The target is a DUF2442 domain-containing protein from Bacteroidota.

Target sequence: MEIEVKKVWFADDHIFIQTVSGEERSHPLKWFPKLLNASIDERESYELSPFGIHWEKLDEDLSFEGFFS

Starting nanobody, numbered sequentially along its chain: EVQLVESGGGLVQPGGSLRLSCAASGFRVSAQVMSWVRQAPGKGLEWIGRINLAGSTKYNPSLQSLVTISRDNSKNTLYLQMNSLRAEDTATYYCARRENGPHDTLYWGQGTTVTVSS

Predicted structure:
Amino acid sequence: MEIEVKKVWFADDHIFIQTVSGEERSHPLKWFPKLLNASIDERESYELSPFGIHWEKLDEDLSFEGFFS
Amino acid sequence: EVQLVESGGGLVQPGGSLRLSCAASGFRVSAQVMSWVRQAPGKGLEWIGRINLAGSTKYNPSLQSLVTISRDNSKNTLYLQMNSLRAEDTATYYCARRENGPHDTLYWGQGTTVTVSS
């Protein structure tokens, strides 16, 4: 499965992704205490790869496939 | 279908070394945080370590001098190298994939058994 993510953002105590085709998926932040307890700056300091989102300072990773399963 | 199949277990002498393999199918090991855990007979689960999407490893401090996690993306396989094995390292060893889900949600393999005995 190929998932090309165009946008990542935080809203309503969720982390969202939007694919290049326009699909939106989210997870509750409460599933990820490292993100939940992080400052806004820390949450937004991530790196995108073809496979997911990586927060180097928080030591947290989310896979894009996981948003669709 | 997602599958994780561990192999490489068996009987080994104290002080010996062993490399376990975890063959993955249905997903790429480089696209997930992958972990090794073990369970000794009659004991709870013990976390060994993980390799993240960037390829960075982190280990249980009590084991870090004895173990190394690596992956081979071309074979879609995760490895656990264990050295200086002791009787207390006798356990079933599992590889695991972290799910995007509440608190430490993991998808587990079937396990491979390591027995350290003279």
């Amino acid at each position: 499965m190929e998932i090309e993510v165009k946008k990542v953002w935080f809203a309503d105590d969720h982390i969202f992704i939007q694919t290049v085709s326009g699909e939106e998926r989210s997870h509750p932040l409460k599933w990820f205490p490292k993100l939940l307890n992080a400052s806004i700056d820390e949450r937004e300091s991530y790196e995108l790869s073809p496979f997911g989102i990586h927060w180097e300072k928080l030591d947290e990773d989310l896979s894009f496939e996981g948003f669709f399963s | 279908e997602v599958q994780l199949v561990e192999s490489g277990g068996g009987l080994v002498q104290p002080g010996g070394s062993l490399r376990l393999s975890c063959a993955a199918s249905g997903f790429r090991v480089s696209a997930q945080v992958m972990s090794w855990v073990r369970q000794a007979p009659g004991k709870g689960l013990e976390w060994i370590g993980r390799i993240n999407l960037a390829g960075s490893t982190k280990y249980n401090p009590s084991l870090q001098s004895l173990v190394t996690i690596s992956r081979d993306n071309s074979k879609n396989t995760l490895y656990l190298q264990m050295n200086s094995l002791r009787a207390e390292d006798t356990a079933t060893y599992y590889c695991a994939r972290r799910e995007n889900g509440p608190h430490d949600t993991l998808y587990w393999g079937q396990g491979t058994t390591v027995t350290v005995s003279s």

All structures here are predictions, and each verdict on binding is computed from them rather than measured.

## Positions 101 and 102

What does Gly101Asp + Pro102Tyr do in the nanobody's CDR3, where Gly101 grazes target Trp31 and Phe32, and Pro102 rests on that tryptophan?

The pair is predicted to impair binding. The mutant has no reliable pose, so contacts cannot show which substitution is responsible.

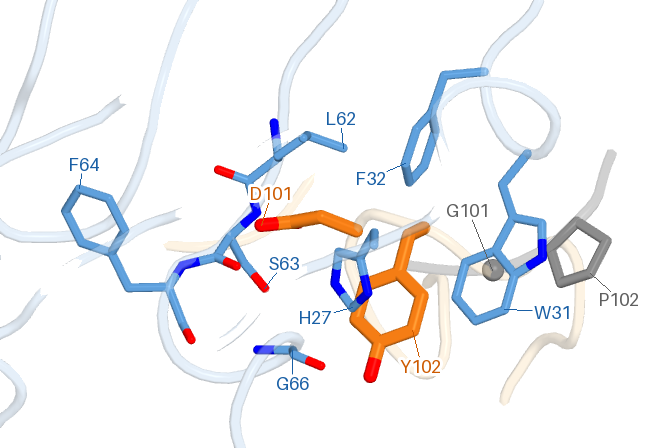
Gly101Asp + Pro102Tyr overlaid on the earlier pose, with old side chains gray, new ones orange, and target residues, including Trp31 and Phe32, blue. Each close-up shows one of several predicted models, with close polar atoms joined by dashes; the text follows the consensus of the predictions, so the two can differ.

## Positions 98 and 100

In CDR3, Arg98 forms a salt bridge with target Glu60, while Asn100 hydrogen-bonds to target His27 and the Ser63 backbone and touches Leu62 and Gly66. How does Arg98Lys + Asn100Phe fare?

It is a poorer predicted binder than the start, and its placement is uncertain. Lysine keeps the charge, but phenylalanine gives up side-chain hydrogen bonding, a possible cost.

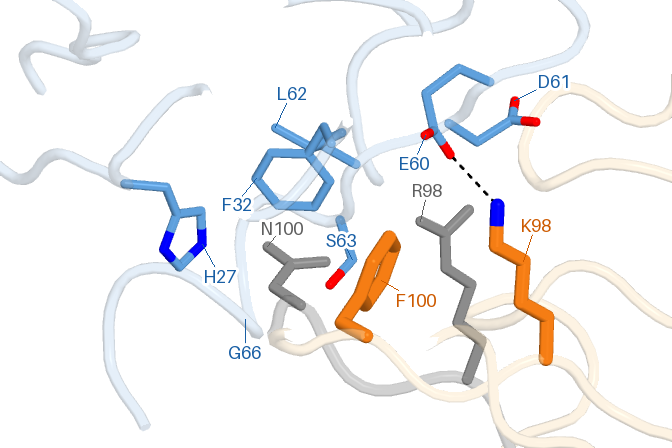
Arg98Lys + Asn100Phe near target His27, Glu60 and Leu62.

## Positions 31 and 100

What about Ala31Ser + Asn100Phe, which replaces the same asparagine and a CDR1 alanine touching target Phe51?

This mutant is expected to bind more weakly than the start, and its contacts are unresolved. Phe100 is a common suspect in both pairs, though neither isolates it.

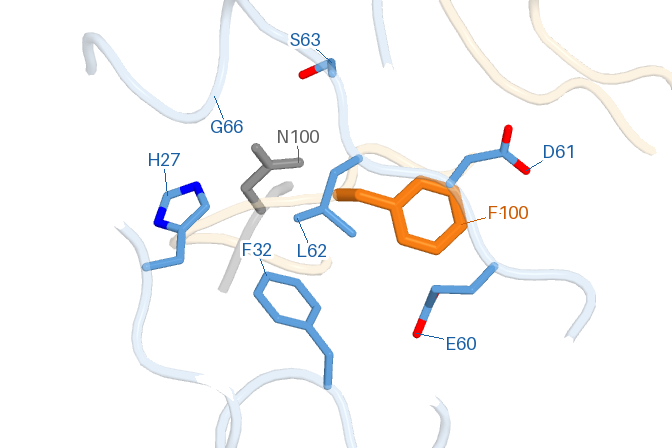
Asn100Phe among target His27, Leu62 and Gly66.

## Position 102

How does Pro102Phe alone affect a CDR3 loop whose proline lies against target Trp31?

It is predicted to destabilize the complex, leaving the start as the current lead. No dependable pose emerges, but proline's compact, rigid ring may help shape the loop.

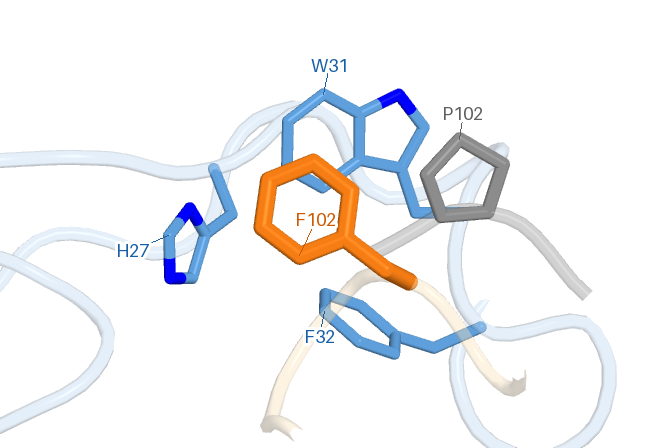
Pro102Phe overlaid on the earlier pose beside target His27, Trp31 and Phe32.

## Position 53

Leu53 in CDR2 sits against target Phe51, Gly52 and Asp61. What follows from Leu53Phe?

Binding is predicted to improve, making this the current lead. The ring keeps those contacts and adds target Leu62 and Ser63, probably filling the site more fully. Elsewhere, binder Arg98 gains a salt bridge to target Asp61, while binder Gln32 loses its hydrogen bond to target Ser63.

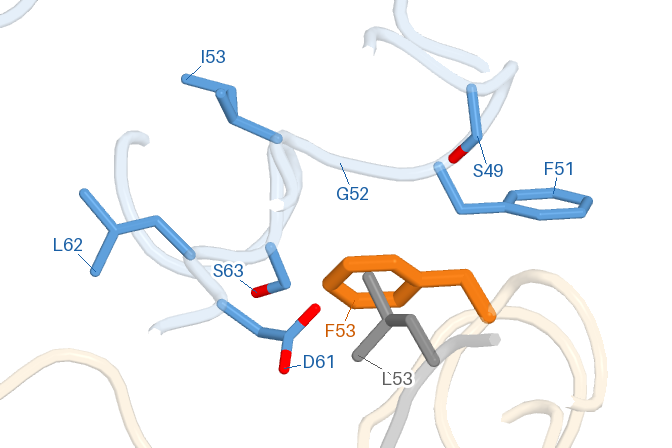
Leu53Phe with target Phe51, Gly52, Asp61, Leu62 and Ser63.

## Position 100

What happens when Asn100Thr replaces the CDR3 residue bonded to target His27 and Ser63?

Affinity is expected to fall sharply. There is no trustworthy pose, but short, branched threonine may be unable to reach asparagine's partners.

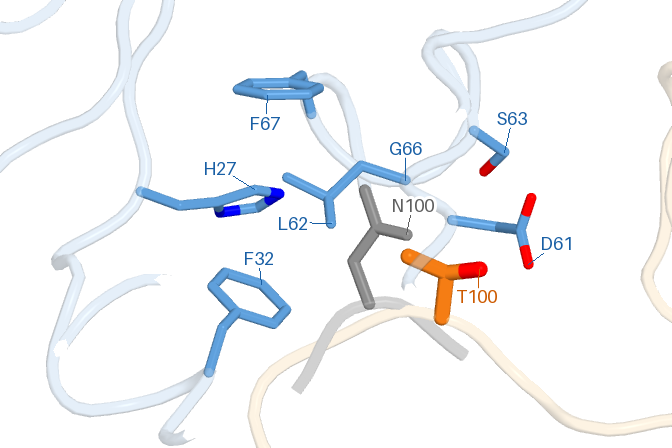
Asn100Thr near target His27, Leu62 and Ser63.

## Position 30

Ser30 in CDR1 only brushes target Phe51. What is the effect of Ser30Trp?

Predicted binding is about the same, and the substitution is not kept. Tryptophan lies against target Phe51 and binder Arg28 gains a salt bridge to target Glu65, but binder Arg98 loses its bridge to target Glu60. These changes may cancel.

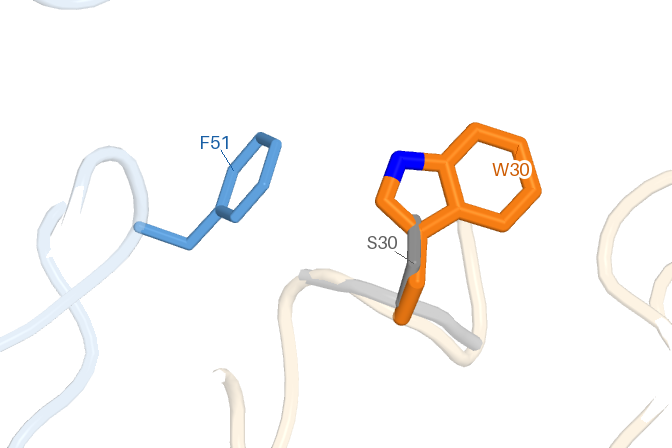
Ser30Trp beside target Phe51.

## Positions 31 and 100

How does Ala31Ser + Asn100Glu compare, given that the alanine touches target Phe51 and the asparagine bonds to target His27?

The pair is expected to reduce affinity. Its geometry is uncertain, though an added negative charge near target Glu60 and Asp61 could be unfavorable. The serine may also contribute.

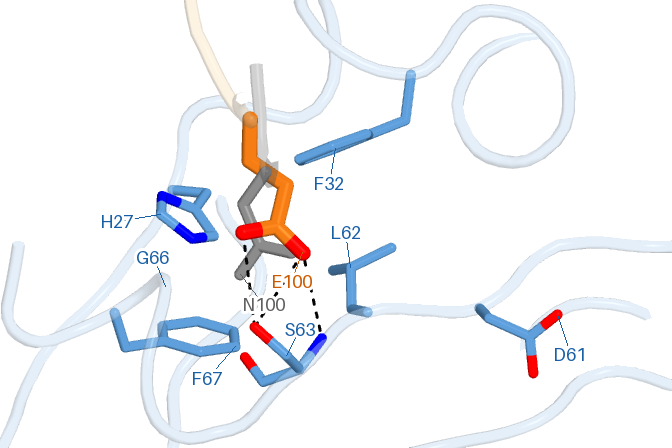
Asn100Glu near target His27, Asp61 and Leu62.

## Positions 101 and 103

Gly101 and His103 in CDR3 both skim target Trp31. What comes of Gly101Tyr + His103Tyr?

Expected affinity is essentially unchanged, so the current lead stays. Tyr101 meets target Trp31 and Tyr103 meets target Phe32 and Pro33, but binder Pro102 loses its contact with the tryptophan, perhaps offsetting the gains.

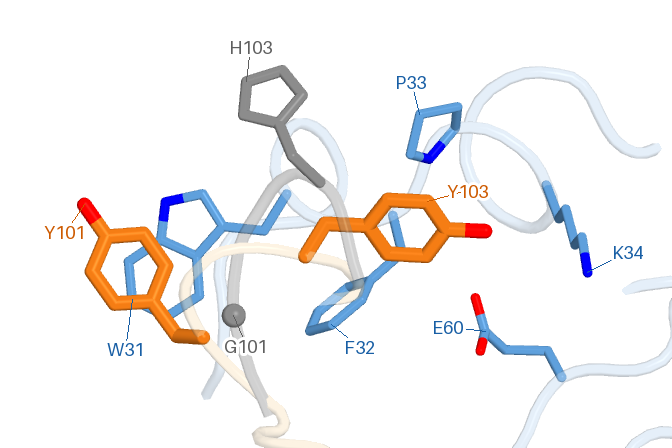
Gly101Tyr + His103Tyr with target Trp31, Phe32 and Pro33.

## Positions 30 and 100

What does Ser30Lys + Asn100His do, replacing a serine at the edge of target Phe51 and the asparagine bonded to target His27 and Ser63?

It is predicted to stabilize the complex and becomes the current lead. Lys30 leans on target Phe51. His100 retains both hydrogen bonds and reaches target Phe32 and Phe67, while binder Arg28 gains salt bridges to target Glu2 and Glu65. Added packing and charge pairing probably help, but neither substitution can take sole credit.

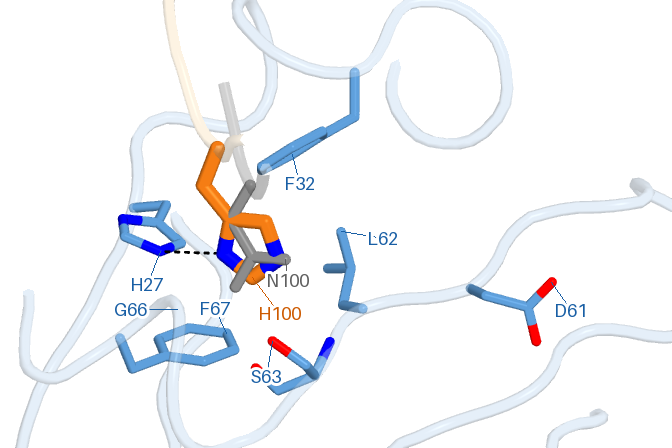
Asn100His among target His27, Phe32, Ser63 and Phe67.

## Position 52

Asn52 in CDR2 touches and hydrogen-bonds to target Asp61. How does Asn52Lys fare?

It is a far poorer predicted binder, despite new salt bridges to target Asp59 and Asp61. Binder Phe53 loses contact with target Ile53, and binder Lys58 loses its packing against target Asp59. The longer side chain may unsettle its neighbors.

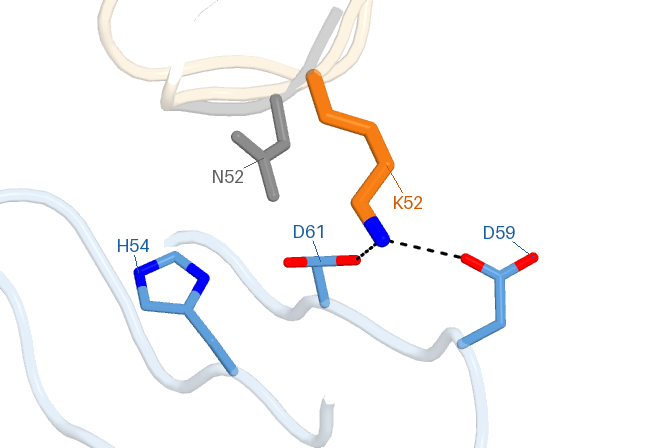
Asn52Lys near target His54, Asp59 and Asp61.

## Position 53

Binder Phe53 now spans target Phe51 to Ile53 and Asp61 to Ser63. What does the reversal Phe53Leu do?

It is predicted to impair binding severely, with no convincing pose. Leucine probably covers too little of these two stretches.

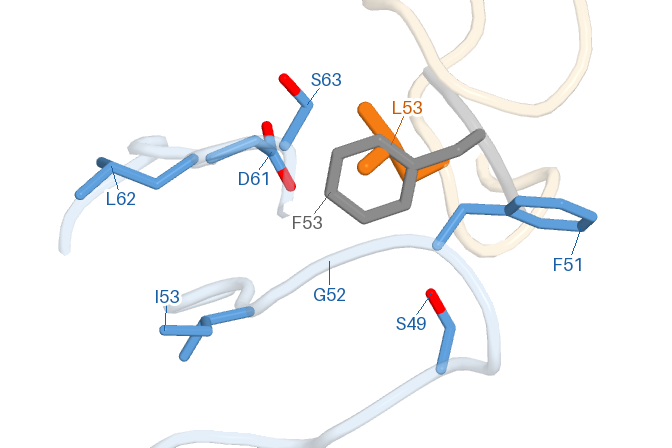
Phe53Leu with target Phe51, Ile53 and Leu62.

## Positions 30 and 100

What about Lys30Ile + His100Leu, where the lysine touches target Phe51 and the histidine bonds to target His27 and Ser63?

Predicted affinity holds roughly level, and the current lead stands. Ile30 still touches target Phe51. Leu100 loses both hydrogen bonds but nestles against target Phe32, Leu62, Gly66 and Phe67, suggesting that nonpolar packing can compensate.

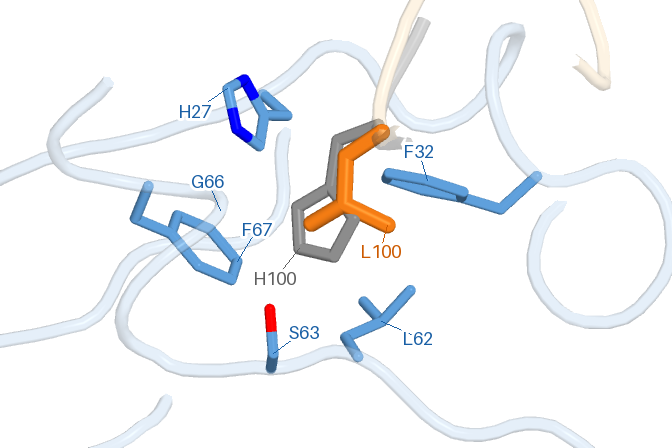
His100Leu among target His27, Phe32, Leu62 and Phe67.

## Positions 54 and 100

Ala54 in CDR2 has no consistent target partner, while His100 lies between target His27 and Phe67. What results from Ala54Val + His100Leu?

This mutant is expected to be a much stronger binder and becomes the current lead. Val54 reaches target His54, and Leu100 again contacts target Phe32, Leu62, Gly66 and Phe67. The preceding mutant hints that valine's new contact matters, although neither substitution is tested alone.

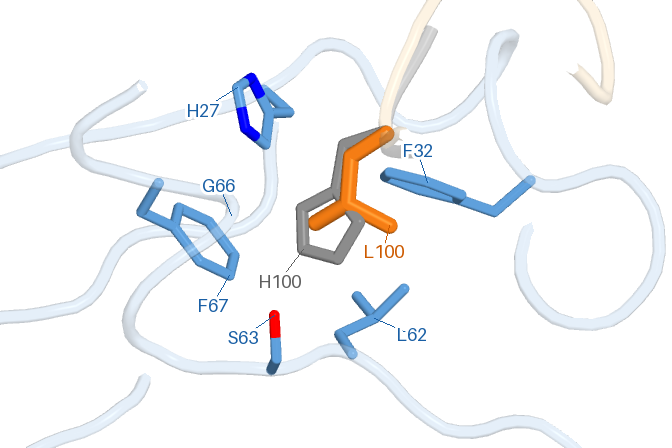
His100Leu with target Phe32, Leu62, Gly66 and Phe67.

## Positions 28 and 98

Arg28 in CDR1 pairs with target Glu2 and Glu65, and Arg98 with target Glu60 and the Asp61 backbone. What is the effect of Arg28Leu + Arg98Tyr?

The complex is predicted to be greatly destabilized, and the mutant cannot be placed reliably. Removing two positive charges that face acidic residues is a plausible cause.

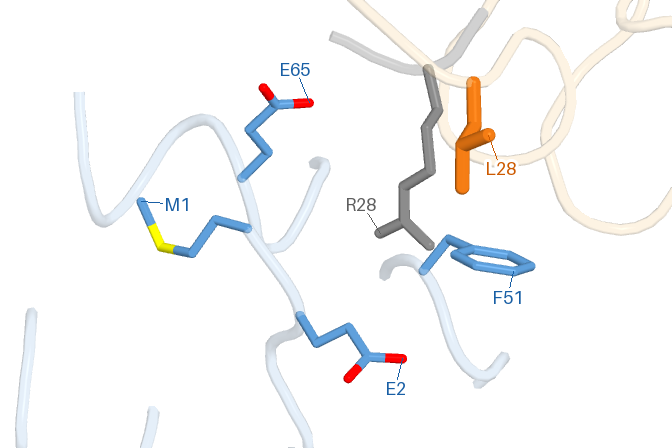
Arg28Leu near target Glu2, Phe51 and Glu65.

## Position 58

How does Lys58Tyr fare in CDR2, where the lysine lies against target Asp59 in a salt bridge?

It is expected to reduce affinity greatly. Tyrosine hardly reaches the aspartate, and binder Arg50 ends up near target Lys34. Both the lost bridge and repulsion between those positive charges may contribute.

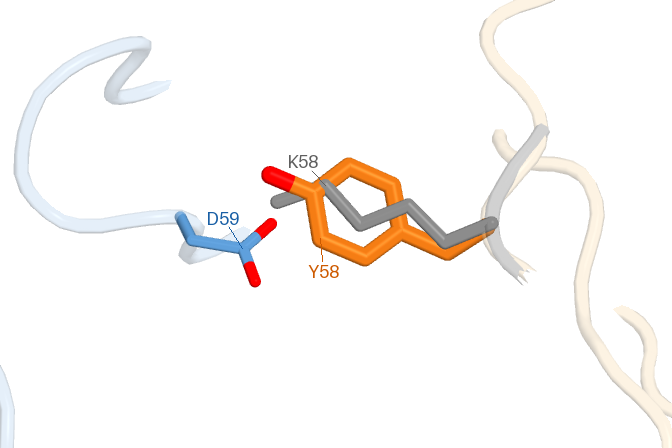
Lys58Tyr beside target Asp59.

## Position 53

With binder Val54 and Leu100 present, what happens when Phe53Leu removes the ring covering target Phe51, Leu62 and their neighbors?

The mutant is again a far poorer predicted binder, without a settled pose. The newer substitutions apparently cannot make up for the ring.

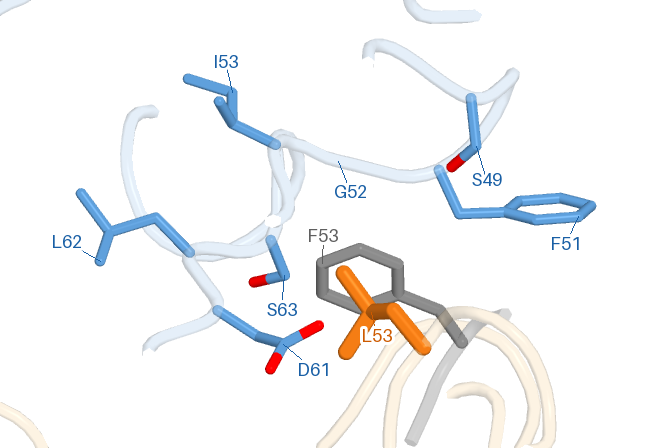
Phe53Leu among target Phe51, Gly52, Asp61 and Leu62.

## Positions 28 and 102

What does Arg28Leu + Pro102Asn do, given the arginine's bridges to target Glu2 and Glu65 and the proline's contact with target Trp31?

A much weaker binder is expected, so the current lead is retained. The new contacts are unresolved, but lost charge pairing, a looser CDR3 or both could be responsible.

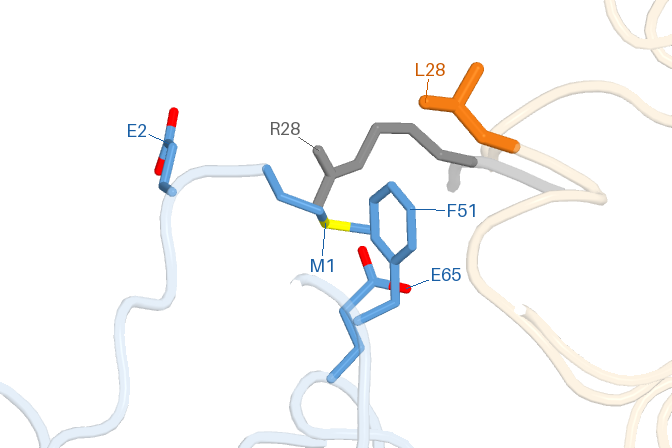
Arg28Leu with target Met1, Glu2 and Glu65.

## What does this target want from a binder?

The top-ranked design carries Ser30Lys + Leu53Phe + Ala54Val + Asn100Leu. It is a far better predicted binder than the start, with a confidently modelled interface.

Final sequence: EVQLVESGGGLVQPGGSLRLSCAASGFRVKAQVMSWVRQAPGKGLEWIGRINFVGSTKYNPSLQSLVTISRDNSKNTLYLQMNSLRAEDTATYYCARRELGPHDTLYWGQGTTVTVSS

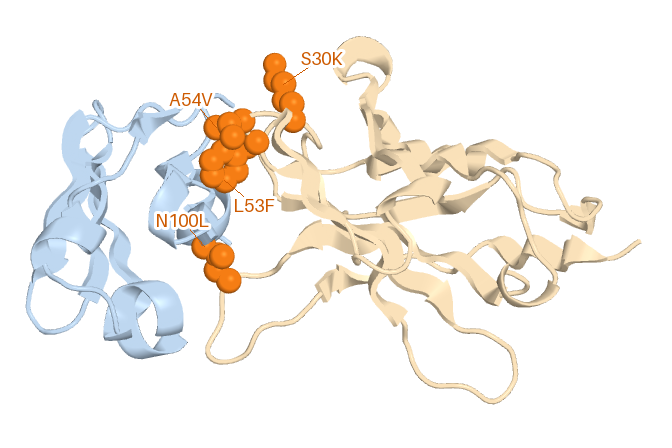
The final complex, with the target pale blue, the binder pale orange and side chains that differ from the start as orange spheres.

The predictions favor nonpolar packing flanked by positive charges. Binder position 53 prefers phenylalanine to leucine across the target surface around Phe51 and Leu62. Position 100 accepts leucine or histidine against target Phe32 and Phe67, and the best design pairs leucine there with Val54 against target His54. Position 30 appears tolerant, as several side chains can rest on target Phe51.

Around this center, the models favor keeping binder Arg28 by target Glu2 and Glu65, binder Arg50 and Lys58 by target Asp59, and binder Arg98 by target Glu60. They also favor a short, neutral Asn52 by target Asp61 and a compact Pro102 on target Trp31.

The predictions argue against lysine at binder position 52, tyrosine at 58, threonine at 100 and phenylalanine at 102. Removing Arg28, or placing phenylalanine or glutamate at 100, also looks unfavorable, though that evidence comes only from paired substitutions.